The starting design was an 85-residue minibinder that laid its second and fourth helices against a sheet of strands on a Cu-Zn superoxide dismutase from Bacillota. All structures and binding effects described here were computed, and none was measured.

Target sequence: MAFAYCAIKGGPLAPSIRGMVYFTDVPGGCKVCITINGLPPYKPASGNNPPVGPHGFHIHEFGNCNIGDPKDPFKSAGGHWNPTNQPHGNHAGDFPVIFSNNGYSFMCFFTNKFKVKDIIGKSIIIHESPDDYRTQPAGDSGRRLACGVIERV

Starting binder sequence: DRERRIDALARVLRAMPPEMKDFFFTPEQQREWDRIVEARGLPPPDELSDEEREVAAALLEALGEGQASGTKTPAQVLRDFVASL

Predicted structure:
Amino acid sequence: MAFAYCAIKGGPLAPSIRGMVYFTDVPGGCKVCITINGLPPYKPASGNNPPVGPHGFHIHEFGNCNIGDPKDPFKSAGGHWNPTNQPHGNHAGDFPVIFSNNGYSFMCFFTNKFKVKDIIGKSIIIHESPDDYRTQPAGDSGRRLACGVIERV
Amino acid sequence: DRERRIDALARVLRAMPPEMKDFFFTPEQQREWDRIVEARGLPPPDELSDEEREVAAALLEALGEGQASGTKTPAQVLRDFVASL
Repeated sequence: MAFAYCAIKGGPLAPSIRGMVYFTDVPGGCKVCITINGLPPYKPASGNNPPVGPHGFHIHEFGNCNIGDPKDPFKSAGGHWNPTNQPHGNHAGDFPVIFSNNGYSFMCFFTNKFKVKDIIGKSIIIHESPDDYRTQPAGDSGRRLACGVIERV
Repeated sequence: DRERRIDALARVLRAMPPEMKDFFFTPEQQREWDRIVEARGLPPPDELSDEEREVAAALLEALGEGQASGTKTPAQVLRDFVASL
């Protein structure tokens, strides 16, 4: 069985975010765990401002965390990783949202949609707003706050 | 047996990327990590075994839980983890 990690670093919209995602093959699939801190305070939607938190959490198809436009960073990572051509909400890389506990979060879950070998070299993105799991193509998750590349251990 | 599991932990710690070590531990706290690695004197594995991956996942879960809850320092988590093996 294989093991991988992703060191997440906040971009210009949320520079304090630091995270570590780890992936380990288990019978029938993969166990995914994230430890993350420096998340911004929760804000409900207000006027033209989208909500901040809970945070969309996804595998993106390209392992490229170049910032690009600082007002809309990490476009280089591409869209959500979707190897089976499913609608958003059922992408292989669509993960549970991350809830902030005074800037900290820890979560583990199981997925049967991939093994570690399938995701090496892709990226993880933490989004500003909650994934609604139904709006195409990205669940209306808002801007991209943090990025990291998935690497083999 | 316990000695085999401690050897697995030491191999896991040796195989972990620097970014992971630095994410969980301050330089001061890394002395506990270094003590375990030095005490066992084992070479890094080419690839983690099934047992080593299970140990890695369990340790990283304990570190994540400790950080999120604020109940233990990473060094305390590691000491408790070793004691539990």

On binder helix 2, Met20, Phe23 and Phe24 covered a patch formed by target Tyr5, Arg18, Gly19, Met20 and Thr35. Along helix 4, Arg53, Ala56 and Leu60 met target Phe3, Glu61 paired with target Lys31, and Glu65 and Ala68 rested on target Phe106. This design was the first baseline, the best design so far against which each candidate was judged.

With Phe23Met + Arg53Phe + Ala68Phe, computed binding went down sharply. No reliable pose emerged, so the new contacts were unknown. The edits removed a ring from target Arg18, Gly19, Met20 and Thr35, gave up the arginine that hydrogen-bonded to the backbone of target Met1, and added bulk beside target Phe106. Any of these could have been responsible.

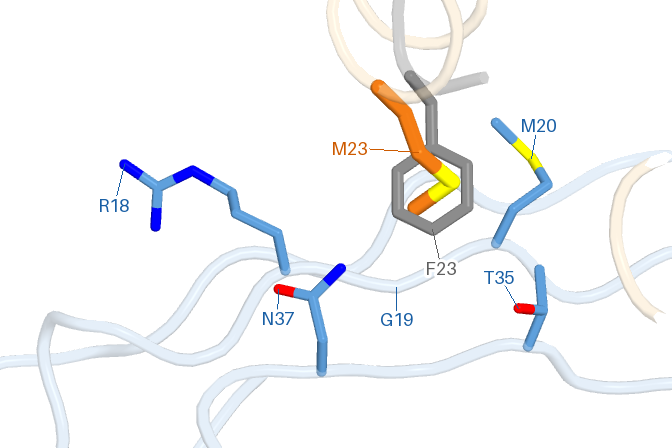
Phe23Met near target Arg18, Gly19, Met20 and Thr35, with the old side chain gray, the new one orange and target residues blue. In every panel, a dashed line is a polar contact in that particular model; some don't hold up in repeat predictions, and the text doesn't count them.

Phe23Trp + Phe24Asn gave a poorer predicted binder. The tryptophan covered the same target residues as Phe23 and added a hydrogen bond to Thr35, while Asn24 traded packing on Thr35 for a hydrogen bond to target Tyr22. The new polar bonds may not have repaid the loss of a nonpolar ring, though the two edits were not separated.

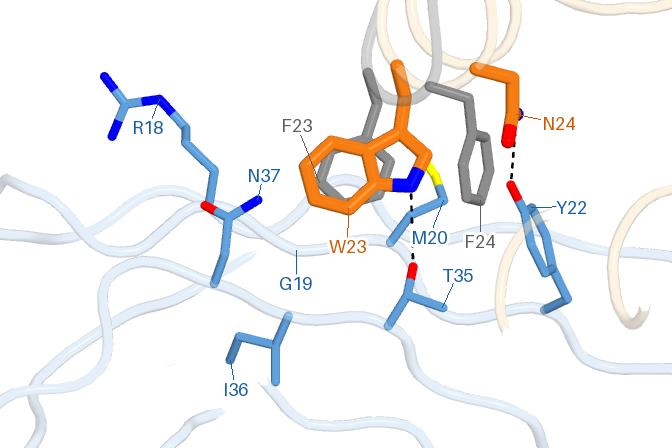
Phe23Trp + Phe24Asn beside target Arg18, Met20, Tyr22 and Thr35.

The predicted effect of Phe23Tyr + Leu60Arg + Gly64Asp was strongly negative, and the complex could not be placed with confidence. Leu60 had lain against target Phe3 and Tyr22, and Gly64 had just reached target Thr35 and Phe106. Burying charges at these sites, or a hydroxyl at position 23, could have been costly because such groups must shed water.

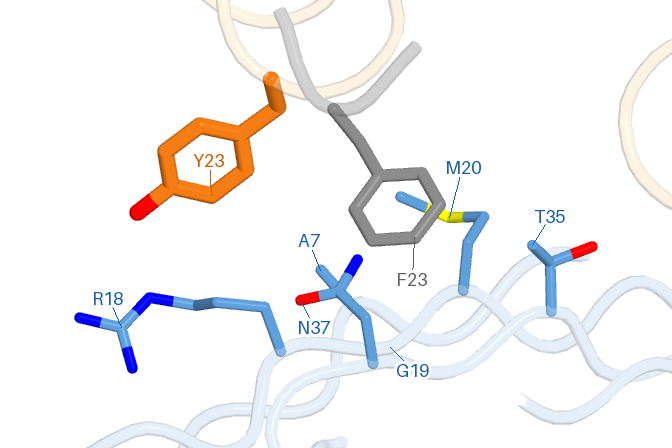
Phe23Tyr, laid onto the earlier design's pose, near target Arg18, Gly19, Met20 and Thr35.

Met20Gly + Leu60Phe + Glu61Ala was expected to hurt badly. Again there was no trustworthy pose to inspect. The candidate lacked both the methionine that covered target Tyr5 and Met20 and the carboxylate that paired with target Lys31, and it brought a rigid ring to the leucine site. The damage could not be assigned to one edit.

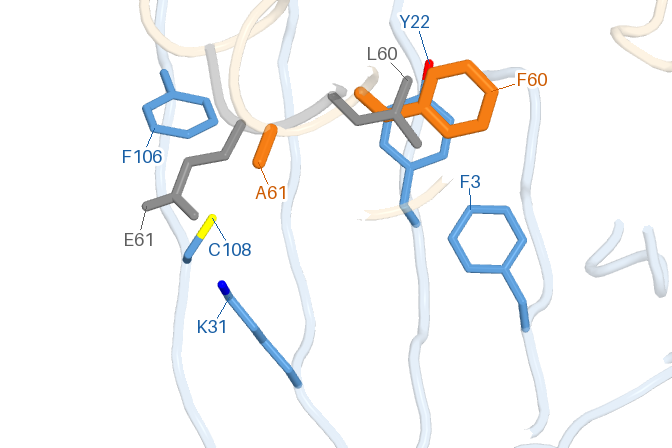
Glu61Ala and Leu60Phe near target Phe3, Tyr22, Lys31 and Phe106.

Computed binding went down with Arg53Gly + Leu60Ala. Arg53 had lain along target Met1, Ala2 and Phe3, whereas glycine only grazed Met1. Ala60 still reached target Tyr22 but lost Phe3 and the backbone hydrogen bond to Tyr22. Both edits thus withdrew from Phe3, a loss that new packing between binder Ala57 and target Thr24 apparently did not offset.

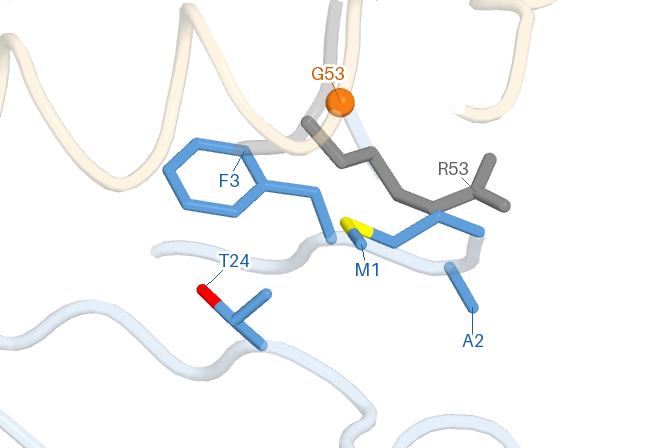
Arg53Gly beside target Met1, Ala2 and Phe3.

Gly64Ala + Glu65Ala was a poorer predicted binder. The new methyl group at position 64 packed against target Thr35 and Phe106, and Ala65 kept the glutamate's contact with Phe106. Binder Gln67, however, left Thr35. Even a methyl group might have crowded this close approach between helix and sheet, but the contacts did not clearly explain the result.

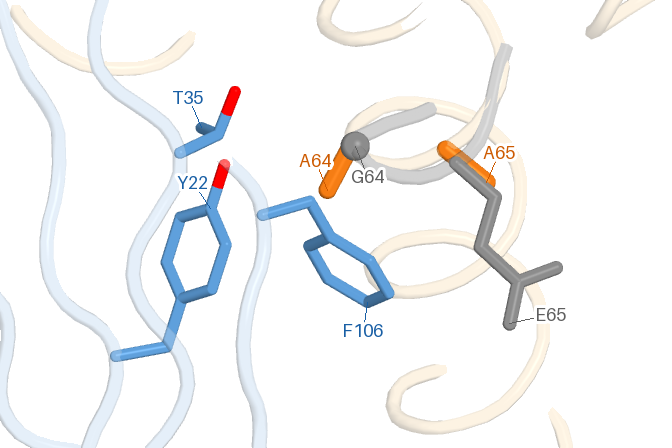
Gly64Ala + Glu65Ala near target Thr35 and Phe106.

Ala57Pro + Leu60Met + Gln67Glu had a large negative predicted effect. Pro57 settled against target Thr24, and Glu67 exchanged packing on target Thr35 for a hydrogen bond to Asn37. Met60 retained target Tyr22 but lost its backbone bond and the Phe3 contact. Proline cannot donate a backbone hydrogen bond, so strain within helix 4 was another plausible cost.

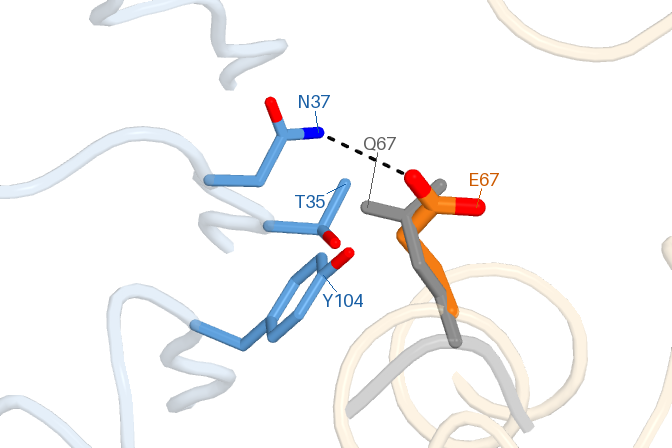
Gln67Glu near target Thr35, Asn37 and Tyr104.

Glu19Gly on its own sent computed binding steeply down. The glutamate had sat near the like charge of target Glu151, while glycine made only a glancing contact with target Met20. Relief of that repulsion might have seemed favorable, and the contacts offered little explanation. Glycine's flexibility may have loosened helix 2, which carried Met20, Phe23 and Phe24.

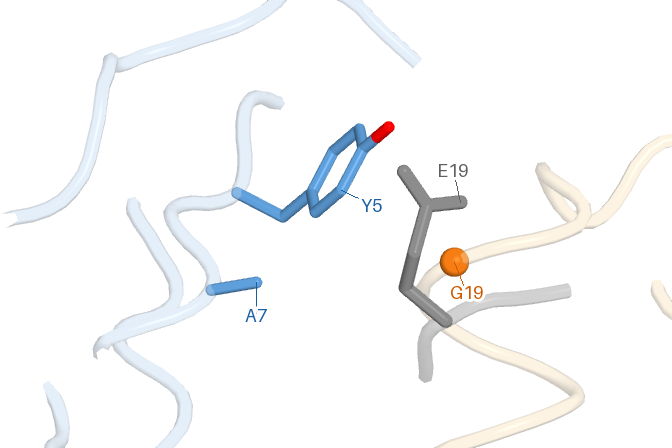
Glu19Gly near target Tyr5 and Ala7.

Ala15Val + Arg53Leu + Gln67Ser left computed binding about level, and the baseline was retained. Val15, like alanine, only brushed target Val153. Leu53 packed on target Met1 and Phe3 without the arginine's hydrogen bond, and Ser67 shifted from target Thr35 to Tyr104, which also gained a backbone bond with binder Gly64. Arginine therefore seemed dispensable at position 53, although gains and losses may have cancelled.

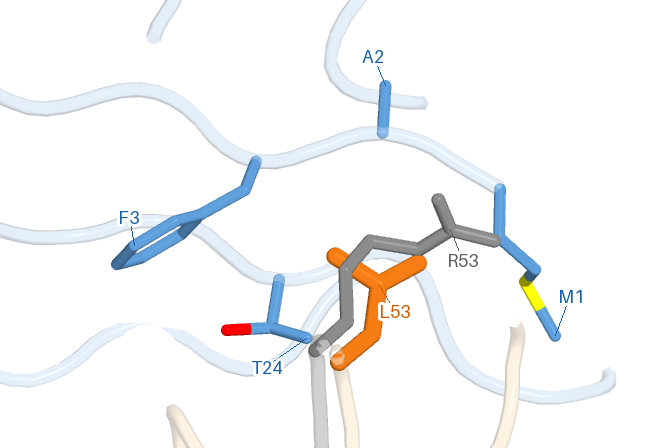
Arg53Leu beside target Met1, Ala2 and Phe3.

The single edit Met20Phe was expected to hurt. The ring touched target Tyr5 and Met20, just as the methionine had. Elsewhere, binder Glu19 moved away from target Glu151, Gly64 gained a backbone bond to target Tyr104, and Gln67 lost target Thr35. These shifts suggested that a rigid ring reseated the binder where a flexible chain had fitted more easily.

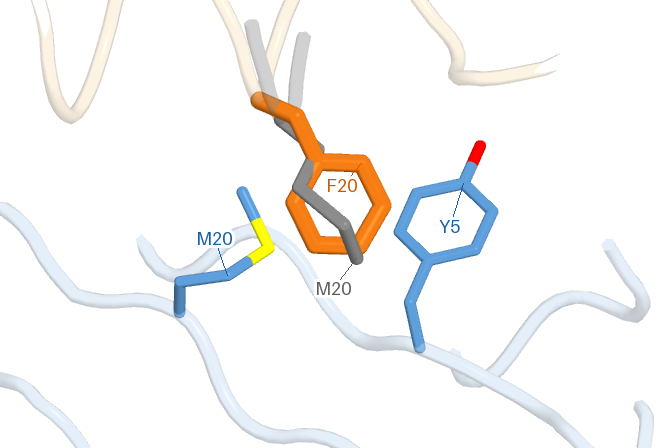
Met20Phe against target Tyr5 and Met20.

Gln67Met gave a better predicted binder and became the baseline. Glutamine had packed on target Thr35, whereas methionine only skimmed target Tyr104, so added contact did not account for the gain. Methionine favors helices and costs less than an amide to shield from water, and either property might have helped at this edge of the interface.

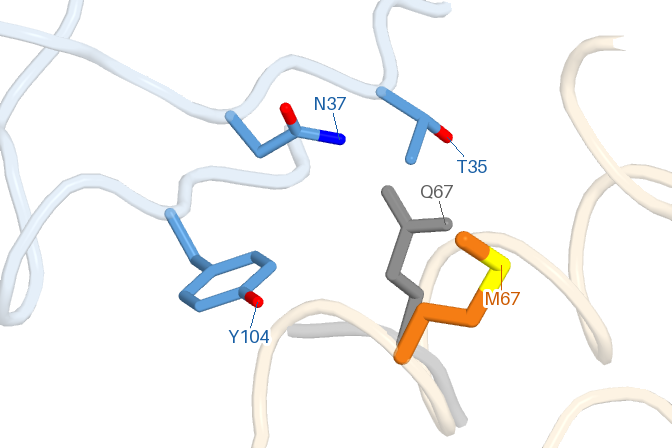
Gln67Met near target Thr35, Asn37 and Tyr104.

Computed binding went up with Val12Ala + Arg53Val, and both edits were carried forward. In the Met67 baseline, Arg53 had hydrogen-bonded to the backbone of target Asp25. Valine instead packed on target Met1 and Phe3, a sensible match for two nonpolar side chains. Position 12 had no lasting target contact before or after, but an indirect contribution could not be excluded.

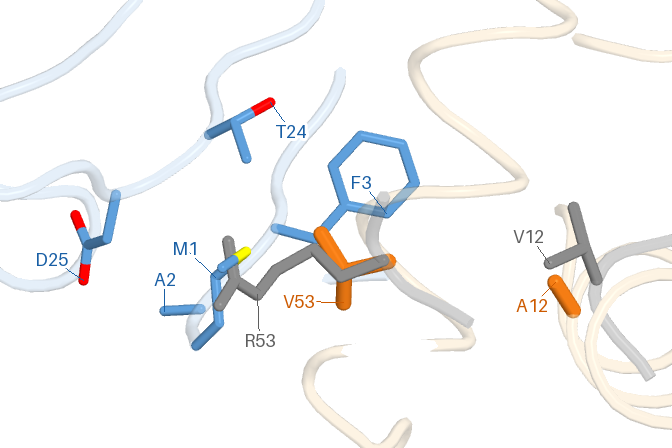
Arg53Val and Val12Ala, with target Met1, Phe3 and Asp25.

Pro17Glu was expected to make little difference and was not adopted. This loop proline had rested on target Tyr5, and the glutamate found no stable partner. Binder Met20 and Leu48 gained packing on target Val153, and Leu48 also on Phe3, while Met16 left target Phe3 and Glu19 left target Ala7. The neighbors appeared to compensate for the lost proline contact.

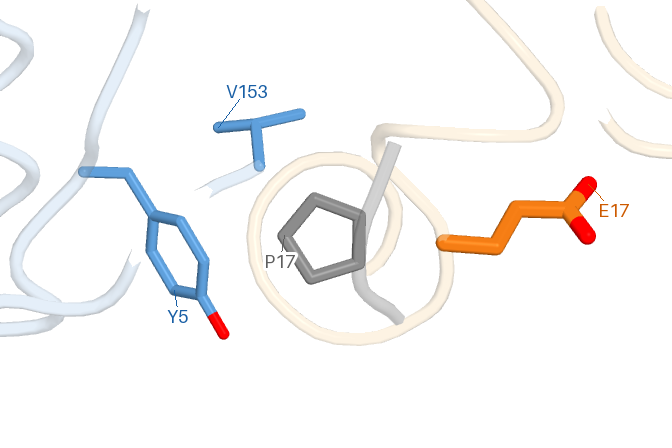
Pro17Glu near target Tyr5 and Val153.

Pro17Ile + Leu60Val was a much poorer predicted binder. Isoleucine preserved the contact with target Tyr5, but the shorter valine no longer held target Tyr22, and binder Glu61 lost its backbone hydrogen bond to that tyrosine. Since position 17 had tolerated glutamate, Leu60Val was the likelier cause, though it was not tested alone.

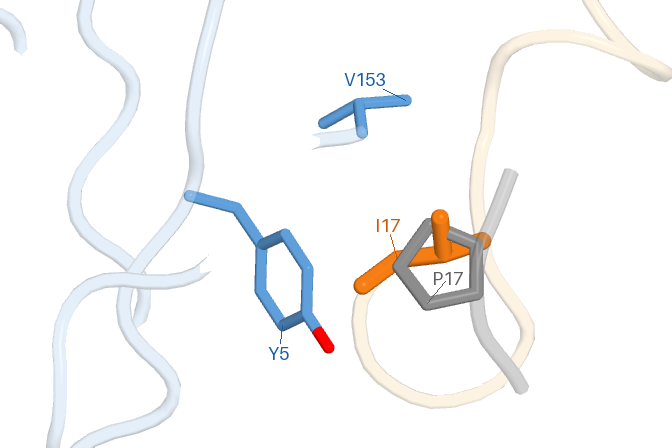
Pro17Ile near target Tyr5 and Val153.

The predicted effect of Ala15Ile + Leu60Gly + Glu61Asp was markedly negative. Ile15 gained packing on target Val153, and Asp61 kept the salt bridge to target Lys31 while adding a hydrogen bond to Tyr22. Gly60 made a backbone bond with Tyr22 but had no side chain to pack there, and binder Phe24 lost target Thr35. A gap in the interface and a more flexible helix were possible causes.

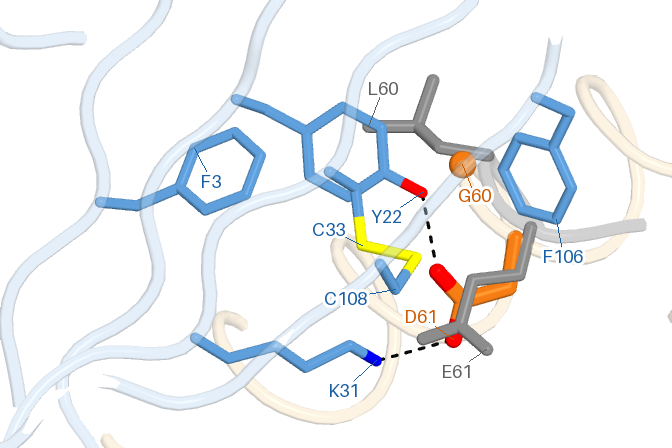
Glu61Asp and Leu60Gly near target Tyr22, Lys31 and Phe106.

Arg14Ala + Val37Ala + Glu61Asp was expected to help and became the baseline. Positions 14 and 37 had no persistent target contact in either form. Asp61 gave up the glutamate's packing on target Cys33, Phe106 and Cys108, but kept the Lys31 salt bridge and Tyr22 backbone bond and added another hydrogen bond to Tyr22. Binder Leu60 also gained a backbone bond to that tyrosine. The shorter acid seemed to suit this polar site, although the alanines may have contributed. Its presence here also pointed to Leu60Gly or Ala15Ile as the trouble in the preceding candidate.

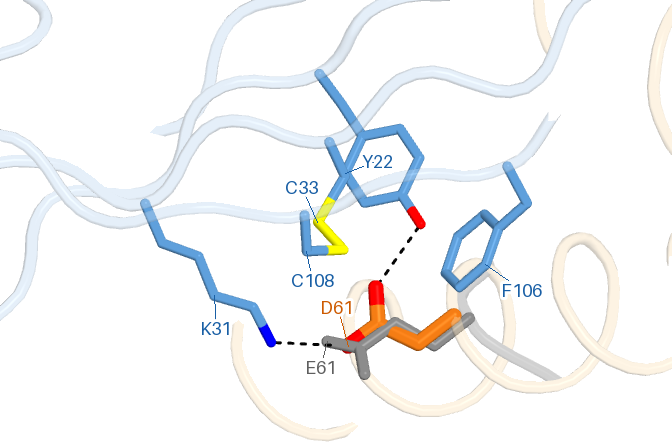
Glu61Asp beside target Tyr22, Lys31, Cys33 and Phe106.

With Phe23Gln, computed binding fell a long way. Phenylalanine had spanned target Arg18, Gly19, Met20 and Thr35, and glutamine retained only Arg18. A glycine in a strand leaves a shallow opening that a flat ring can cover, and the narrower, polar glutamine probably could not fill it.

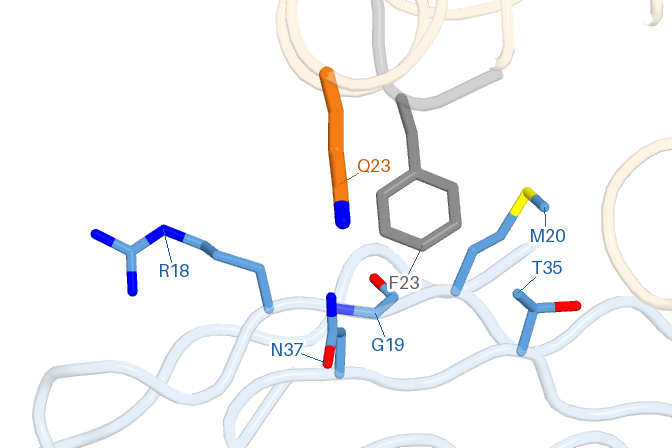
Phe23Gln near target Arg18, Gly19, Met20 and Thr35.

The best design overall carried Val12Ala + Arg14Ala + Val37Ala + Arg53Val + Glu61Asp + Gln67Met. It was a far better predicted binder than the starting design, and its interface was modelled with confidence.

Final binder sequence: DRERRIDALARALAAMPPEMKDFFFTPEQQREWDRIAEARGLPPPDELSDEEVEVAAALLDALGEGMASGTKTPAQVLRDFVASL

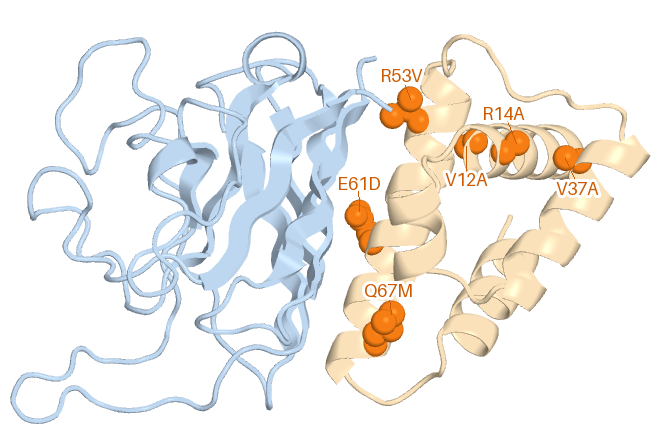
The final complex, with the target pale blue, the binder pale orange and side chains that differ from the start shown as orange spheres.

Taken together, the predictions favored nonpolar cover of the target's sheet, with one well-placed acid. On binder helix 2, they favored phenylalanine at position 23 over target Arg18, Gly19, Met20 and Thr35, with Phe24 alongside and a flexible methionine at position 20 reaching target Phe3, Tyr5, Met20 and Tyr22. On helix 4, they favored a compact nonpolar residue at position 53 against target Met1 and Phe3, leucine at 60 against target Tyr22, and a carboxylate at 61 engaging target Lys31 and Tyr22. Methionine was preferred to glutamine at 67, near target Tyr104, while loop position 17 appeared more forgiving.

The predictions disfavored glycine at position 19, phenylalanine at 20 and glutamine at 23, each tested alone. Every candidate that replaced Leu60 or Gly64, or put glycine or proline into a contacting helix, was also a poorer predicted binder, although nearly all of these carried other edits. New hydrogen bonds did not by themselves signal better computed binding, particularly when the packing around positions 23, 24 and 60 was disturbed.